Nanobody edits against a Methanobrevibacter Mop domain-containing protein

A leucine on one strand of the target, a Mop domain-containing protein from an unclassified Methanobrevibacter, offers both its backbone and its side chain to the starting nanobody. Every structure and binding verdict here is computed from a model of the interface, not measured.

Target sequence: MELHKEVNELEAIIMNIDEEKRVMTIEMNNIDITIPLNEKYKVGDKILALISYDNIFIMLEPQESSVRNMFKGKIIEISLSGEMIRVKVDIDGIYLYSNITRSAAENLNLKLGKEVYLGFKAVSIATLKL

Starting nanobody: QVQLQESGGGLVQAGGSLRLSCAASAADISRFNVGWYRQAPGKERAAAAAADTDGDTTAADSVKGRFTISRDNAKNTVYLQMNSLKPEDTAVYYCAAGRINIPVPDYWGQGTQVTVSS

A model of the two together, with the target as the first chain:
């Protein structure tokens, strides 16, 4: 079995299930994240949310899109990961890593301390019941 | 094209200070954004501090308030003042320069080792 080392692991609780829209809301600290409905879960279940560094994109401004999860944060770390740039972002005490290309980092003029928006689709989130 | 050479690394006790220097040659450093990166054992090379051509500086949260980047354009030299050093600051420190903002430096020094003992 191969482990994905570049995965954000977040402990959360199922807070709401919307059967009509086929989504669930999970909460960690003060932020809510939308995930696809999984009929094995119920409100109150504790879960581990898994979000690959590669599935998190960075925007300078929020945009209307199919992206359901979008959070404002501050860049607190930038590192070189092979051919990619790894960016650590602080979202009110929750830390998320994103991998992006060098050209993307240049085009967005990313630097330490810059405020950005992180986005990821609900379908990009894998879960495990704890 | 700019050539960069670091100096000033060494062994220091926790709580101590070091000042790193980066001599630039073959080009005028004042036309470049500059920065210091560090690579601790087993970790990726990460930005510690940077300064743009307008004099604005940034620092990683892990070193903010303790590390200060500066430059002396007349001496074509970049500095990193490191105060209140901690064992976790142990790393190879690299001077970097580019015409594009960090995180994509175009030019690198060879690195200087800083070791902070507890």
């Amino acid at each position: 079995m191969e482990l994905h080392k570049e995965v954000n692991e977040l402990e959360a609780i199922i807070m709401n299930i919307d059967e009509e829209k086929r989504v669930m809301t999970i909460e960690m600290n003060n932020i809510d994240i939308t995930i696809p409905l999984n009929e094995k879960y119920k409100v109150g279940d504790k879960i581990l949310a898994l979000i690959s560094y590669d599935n998190i994109f960075i925007m300078l401004e929020p945009q209307e899109s199919s992206v359901r999860n979008m959070f404002k944060g501050k860049i607190i770390e930038i590192s070189l990961s092979g051919e990619m740039i790894r960016v650590k972002v602080d979202i009110d005490g929750i830390y998320l890593y994103s991998n992006i290309t060098r050209s993307a980092a240049e085009n967005l003029n990313l630097k330490l301390g810059k405020e950005v928006y992180l986005g990821f689709k609900a379908v990009s989130i894998a879960t495990l019941k704890l | 094209q700019v050539q960069l050479q670091e100096s000033g690394g060494g062994l220091v006790q926790a709580g101590g200070s070091l000042r790193l220097s980066c001599a630039a040659s073959a080009a005028d450093i004042s036309r470049f954004n500059v920065g210091w990166y560090r690579q601790a054992p087993g970790k990726e090379r990460a930005a510690a501090a940077a300064a743009d051509t307008d004099g604005d500086t940034t620092a990683a949260d892990s070193v903010k308030g303790r590390f200060t980047i500066s430059r002396d354009n007349a001496k074509n030299t970049v500095y990193l003042q490191m105060n209140s050093l901690k064992p976790e600051d142990t790393a190879v420190y690299y001077c970097a320069a580019g015409r594009i903002n960090i995180p994509v430096p175009d030019y690198w020094g060879q690195g200087t080792q800083v070791t902070v003992s507890s």

Numbering runs sequentially along each chain, not by an antibody scheme. That leucine is target L80. Binder framework residues E44 and W108 rest against it, while binder R45 and A47 form backbone hydrogen bonds with target L80 and I78, respectively. The binder's CDR2 region meets target L112, and its CDR3 loop reaches a helix bearing target R102, A105 and E106. Each trial edits the parent, meaning the best design so far.

1. What do T58S in CDR2 and N101L in CDR3 do together? Result: Predicted affinity increases, and this variant becomes the parent. Without threonine's methyl group, binder S58 only grazes target L112. Binder L101 loses the faint touch that asparagine makes with target N109, but neighboring binder I102 gains contact with target I78. The benefit may be indirect, and neither edit can be credited alone.

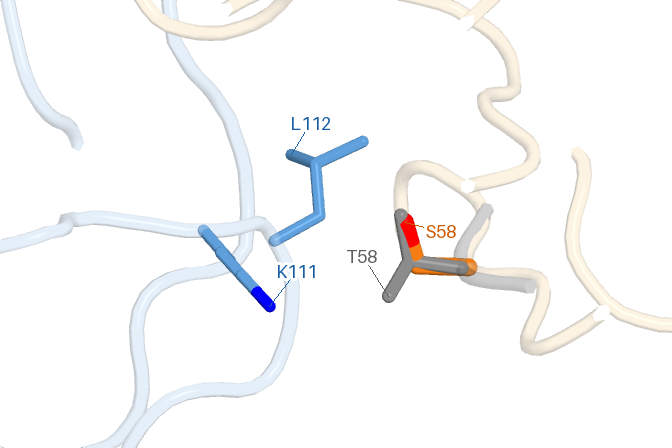
Binder T58S beside target K111 and L112, with the old side chain gray, the new one orange and target residues blue. Here and below, any dashes link polar atoms that lie close in one sampled model; the text goes by what most predictions agree on, which may be fewer bonds.

2. What if S58T restores the threonine while P103G places glycine in CDR3? Result: The variant ranks far worse, and the parent stays. In the parent, binder P103 sits against target I85, A105 and E106, whereas the variant cannot be placed reliably. The starting design accommodates T58, so suspicion falls on glycine, which removes nonpolar surface and loosens the backbone, though it is not tested alone.

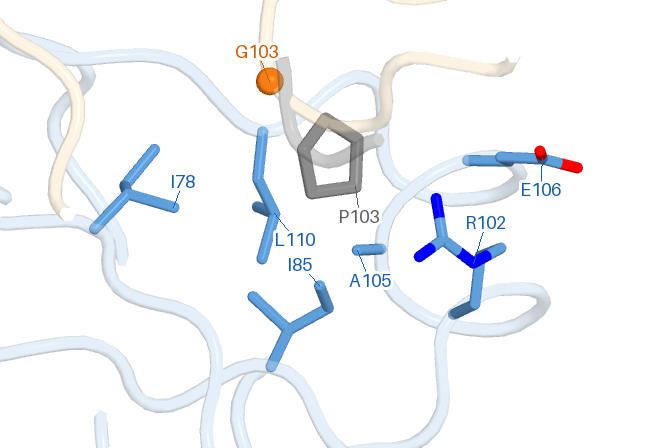
Binder P103G among target I78, I85, R102, A105, E106 and L110.

3. How does S58R fare alone? Result: It underperforms badly in silico and is dropped. Binder S58 lightly touches target L112, but with arginine no dependable binding arrangement emerges. A long, positive side chain may fit poorly here, especially with target K111 nearby.

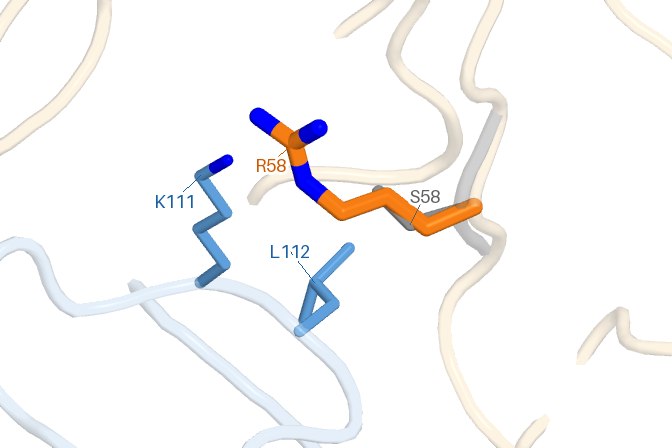
Binder S58R, overlaid on the parent's pose, near target K111 and L112.

4. What follows from P103V in CDR3? Result: The design ranks better, and V103 is carried forward. Proline lies against target I85, A105 and E106, while valine meets target I78 and L110, plausibly a good match for its branched, nonpolar side chain. Binder S58 now settles against target L112 and binder L101 against target E106 and N109, although binder I102 leaves target I78.

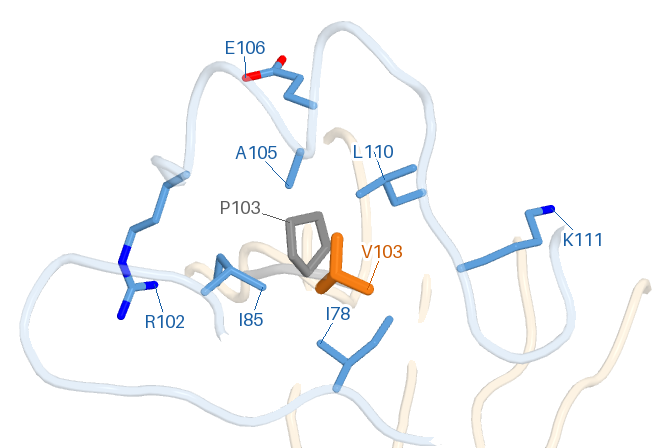
Binder P103V with target I78, I85, A105, E106 and L110.

5. How do the CDR3 edits L101M and V104L compare with the parent? Result: Predicted affinity is essentially unchanged, and neither is kept. Binder M101 adds target A105 and L110 to leucine's partners, E106 and N109. Binder L104 extends beyond target R102 to I85 and E106. Wider contact does not necessarily improve a design.

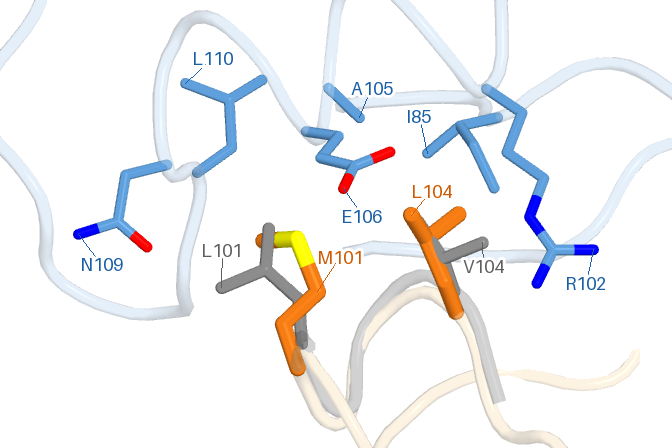
Binder L101M and V104L with target I85, R102, A105, E106, N109 and L110.

6. What about L101N with P105A, also in CDR3? Result: The variant ranks about level, so the parent stands. Binder N101 only skims target A105, E106, N109 and L110, and binder A105 loses proline's slight touch on target R102. Elsewhere, binder R45, V103 and V104 gain contact with target L80, I85 and E106, respectively, which may offset the loss of leucine's packing.

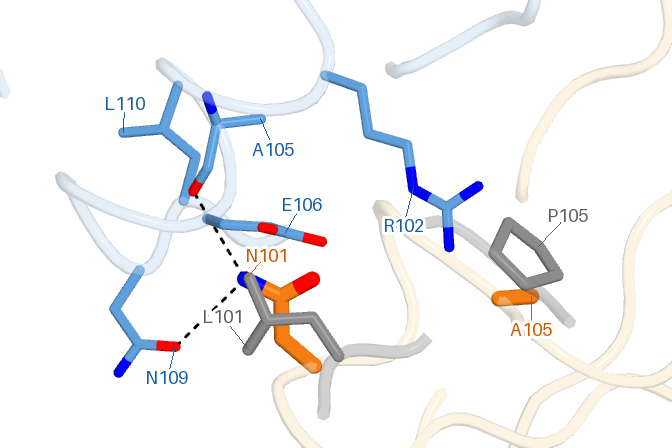
Binder L101N and P105A near target R102, A105, E106, N109 and L110.

7. What happens when L101Y and V103L enlarge two CDR3 side chains? Result: Predicted affinity decreases sharply, and both edits are discarded. Binder L103 gives up valine's seat on target I78 and L110, merely brushing L110 and K111. Binder Y101 keeps target E106 but loses N109, and binder I100 leaves target E106. The added bulk may displace the loop, with either edit contributing.

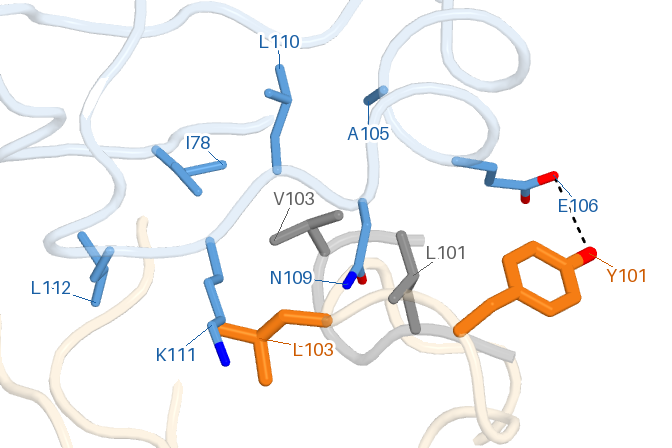
Binder V103L and L101Y with target I78, E106, N109, L110 and K111.

8. How does S58F in CDR2 combine with V104S in CDR3? Result: The pair ranks far below the parent and is set aside. Binder S58 and V104 contact target L112 and R102, respectively, but the variant yields no trustworthy complex. Crowding by the aromatic ring, loss of valine's nonpolar surface, or both could be responsible.

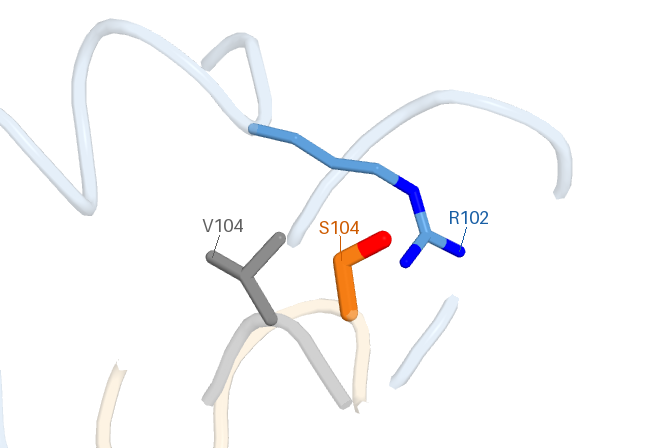
Binder V104S, overlaid on the parent's pose, beside target R102.

9. What do asparagines in both regions, S58N and L101N, bring? Result: This design outperforms the parent in silico and replaces it. Binder N58 stays against target L112, and binder N101 keeps target E106 while releasing N109. Binder R45 gains packing with target L80, as does binder V103 with target A105. The level outcome with L101N in trial 6 hints that N58 matters, but neither edit is isolated.

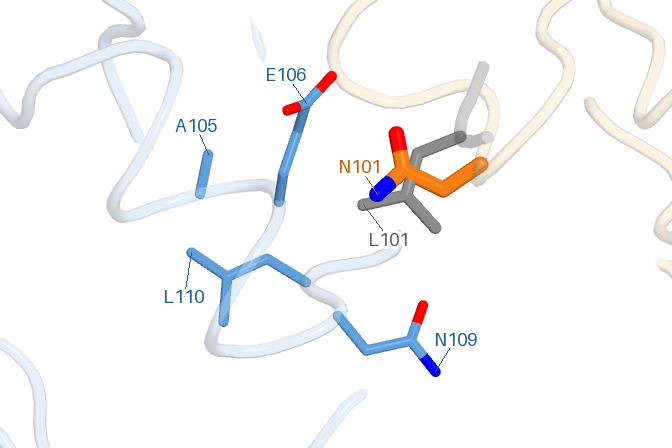
Binder L101N with target A105, E106, N109 and L110.

10. What does N101Y do by itself? Result: Predicted affinity decreases, so asparagine stays. Binder Y101 retains target E106 and adds N109, so the contacts do not explain the decline. One possibility is that a large, rigid ring is awkward beside these polar residues at the end of the helix.

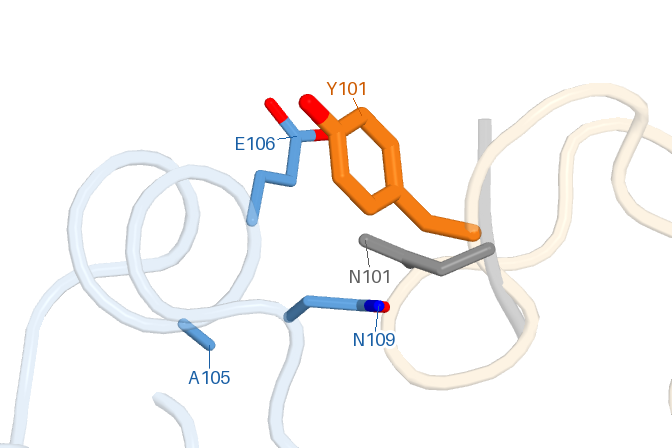
Binder N101Y beside target A105, E106 and N109.

11. Where do the CDR3 edits N101R and V104A leave the design? Result: It ranks far worse, and the parent is retained. Binder R101 still contacts target E106, though without a salt bridge, and binder A104 still meets target R102. Binder D52 even gains a salt bridge with target K111. These contacts offer no clear reason for so large a fall.

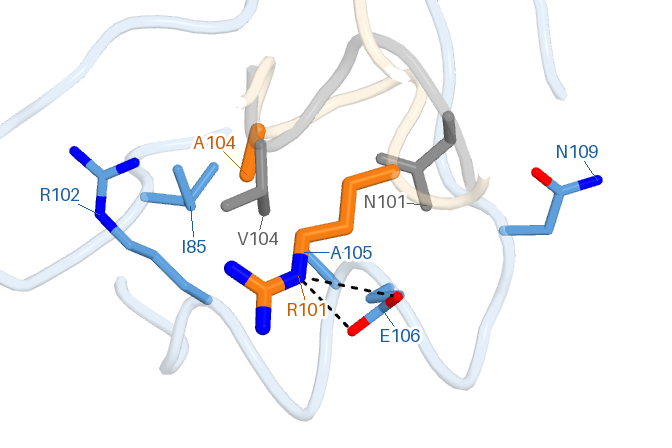
Binder V104A and N101R with target I85, R102, A105, E106 and N109.

12. What if D52W in CDR2 accompanies N101Y? Result: The variant underperforms by a wide margin in silico and is not kept. Binder W52 lies against target K111, which aspartate only grazes, and binder D56 forms a salt bridge with that lysine. Binder Y101 again adds target N109. However, binder E44 loses its salt bridge to target R86, and binder R45 its packing with target L80. Since the drop exceeds that of N101Y alone, tryptophan probably adds harm, perhaps by shifting the framework.

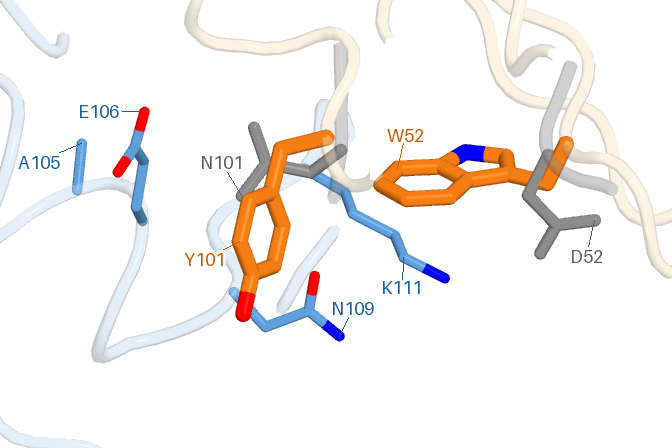
Binder N101Y and D52W with target A105, E106, N109 and K111.

13. How does A59L in CDR2 fare alongside N101Y? Result: The design ranks worse, leaving the parent in place. Binder position 59 hardly reaches target L112 as either alanine or leucine. Binder Y101 adds target N109, and binder D61 gains a salt bridge with target K74. The outcome resembles N101Y alone, suggesting that A59L changes little.

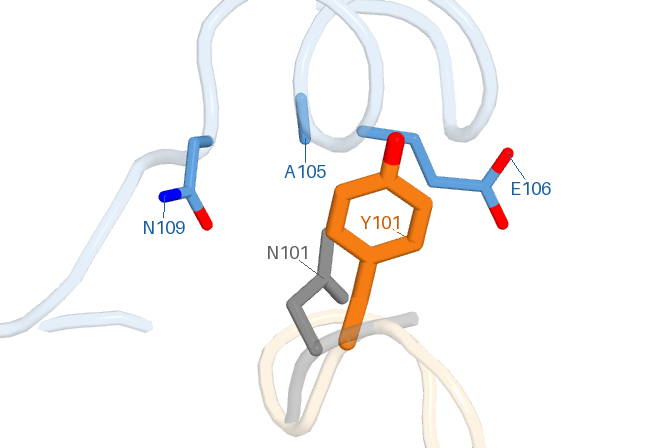
Binder N101Y near target A105, E106 and N109.

14. What comes of shortening two side chains, with N58S in CDR2 and I100V in CDR3? Result: Predicted affinity holds about steady, and the parent remains. Binder S58 maintains contact with target L112, while binder V100 loses isoleucine's marginal touch on target E106. Binder D52 gains a salt bridge with target K111. In this combination, serine appears to serve about as well as asparagine.

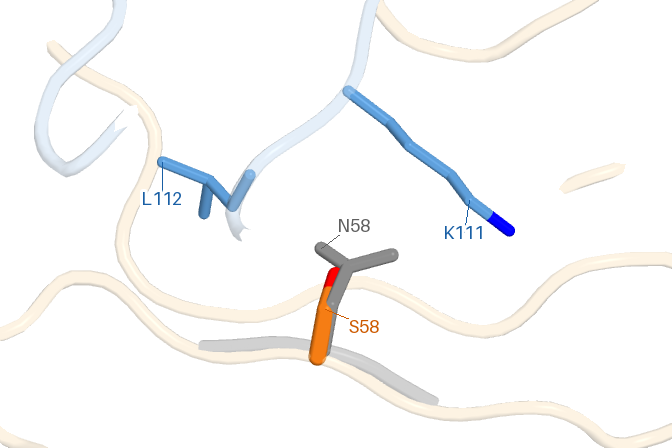
Binder N58S beside target K111 and L112.

15. What happens when N101G removes a CDR3 side chain? Result: The variant underperforms in silico and is rejected. Binder N101 rests on target E106, whereas glycine makes no lasting contact. The lost packing, or a more flexible loop, probably accounts for the cost.

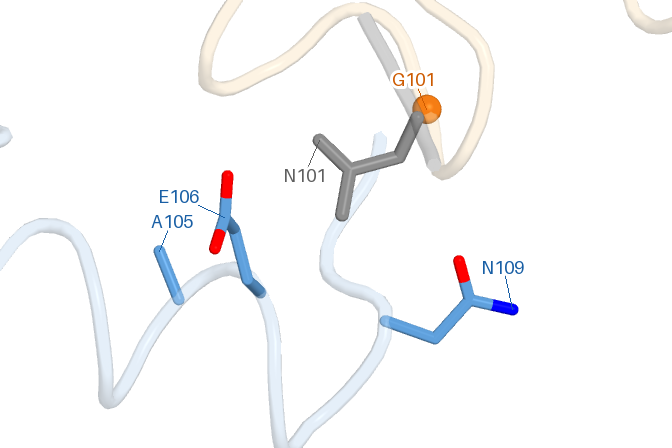
Binder N101G with target A105, E106 and N109.

16. What if N58V and V103N exchange polar and nonpolar side chains between CDR2 and CDR3? Result: Predicted affinity decreases steeply, and neither edit survives. In the parent, binder N58 meets target L112 and binder V103 meets target I78 and A105, but the variant has no reliable placement. An amide on that nonpolar patch would plausibly shed water without finding hydrogen-bond partners, although N58V may share the blame.

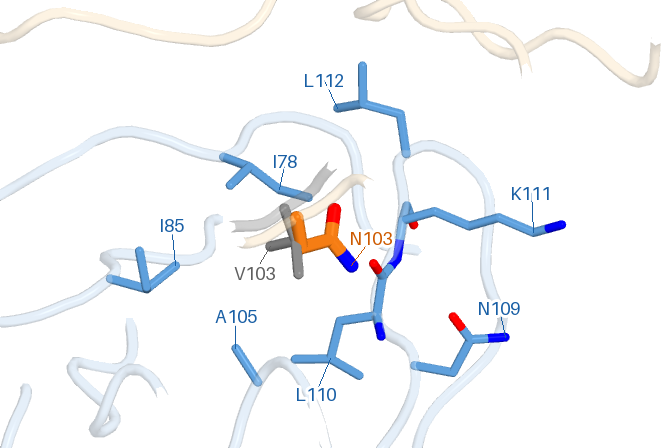
Binder V103N, overlaid on the parent's pose, among target I78, I85, A105, L110 and L112.

17. How do the acidic edits D52E in CDR2 and V104D in CDR3 perform? Result: They rank worse and are not adopted. The longer binder E52 reaches target K111 for packing and a salt bridge. Binder D104 keeps valine's contact with target R102 and adds a salt bridge there, but also presses close to the negative target E106. Repulsion and the cost of stripping water from charges may outweigh the new pairings.

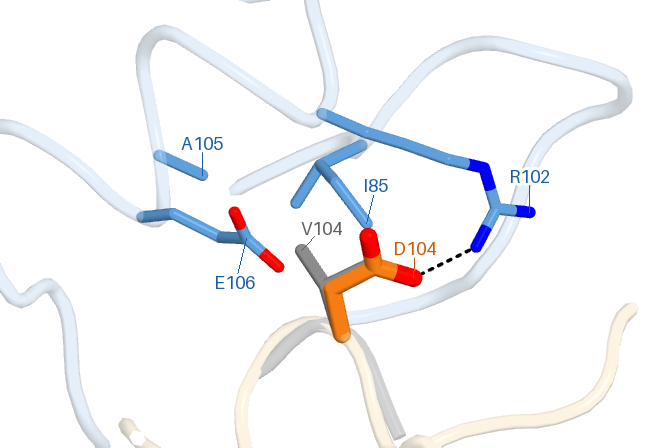
Binder V104D with target I85, R102, A105 and E106.

18. What does N101Y do in company with V104I? Result: The design ranks far worse, and the parent is kept. Binder Y101 adds target N109, and binder I104 extends from target R102 to I85 and E106. The fall is larger than with N101Y alone, which implicates isoleucine in this setting. Leucine reaches the same residues in trial 5 with no net penalty, so the contacts leave the difference unexplained.

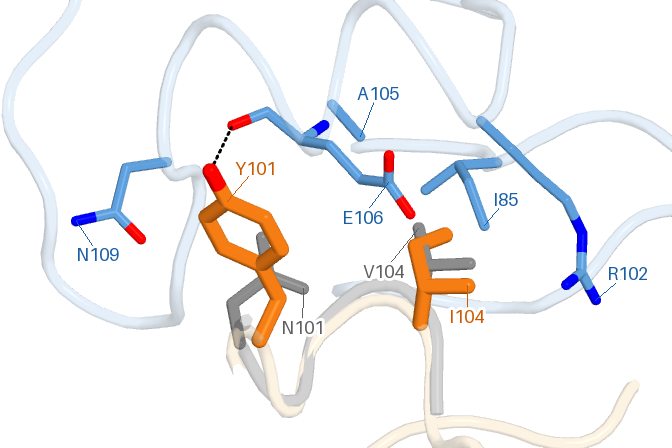
Binder V104I and N101Y with target I85, R102, A105, E106 and N109.

The best design overall comes from trial 9 and ranks far better than the start, with a confidently predicted interface. Its net edits are T58N and P103V, since position 101 returns to asparagine.

Final nanobody: QVQLQESGGGLVQAGGSLRLSCAASAADISRFNVGWYRQAPGKERAAAAAADTDGDTNAADSVKGRFTISRDNAKNTVYLQMNSLKPEDTAVYYCAAGRINIVVPDYWGQGTQVTVSS

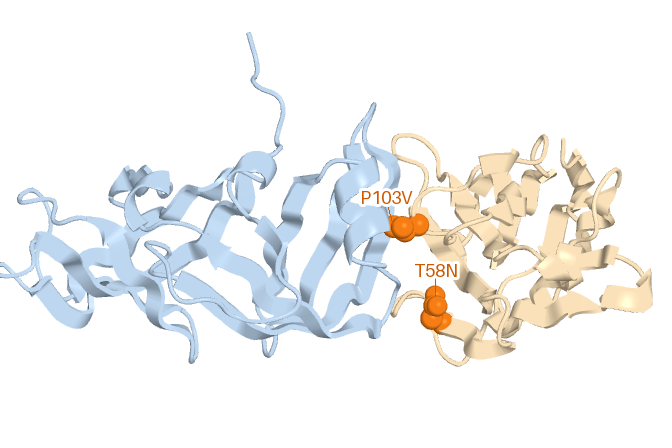
The final complex, with the target pale blue, the binder pale orange and side chains that differ from the start as orange spheres.

What does this target want from a binder? The predictions favor a framework laid along its strand, with binder R45, A47 and D61 making backbone hydrogen bonds to target L80, I78 and I76, respectively. Binder Y37, E44, R45 and W108 surround target L80, and binder E44 also pairs with target S81 and R86. These positions are never edited, so their importance is inferred from the modelled structure.

Among the edited binder positions, the clearest preference is a compact, nonpolar valine at 103, facing target I78 and A105. The predictions also favor a small polar residue at 58, asparagine or serine, against target L112. At binder 101, beside target E106, asparagine ranks above tyrosine and glycine, while leucine and methionine appear tolerated. At binder 104, against target R102, they favor valine, with leucine a possible alternative.

The predictions argue against arginine at binder 58 and tyrosine or glycine at 101. Less certainly, because the edits come in pairs, they disfavor tryptophan at 52, phenylalanine or valine at 58, glycine, leucine or asparagine at 103, and serine, alanine, aspartate or isoleucine at 104. Extra contacts, including salt bridges to target K111, are not enough to raise predicted affinity.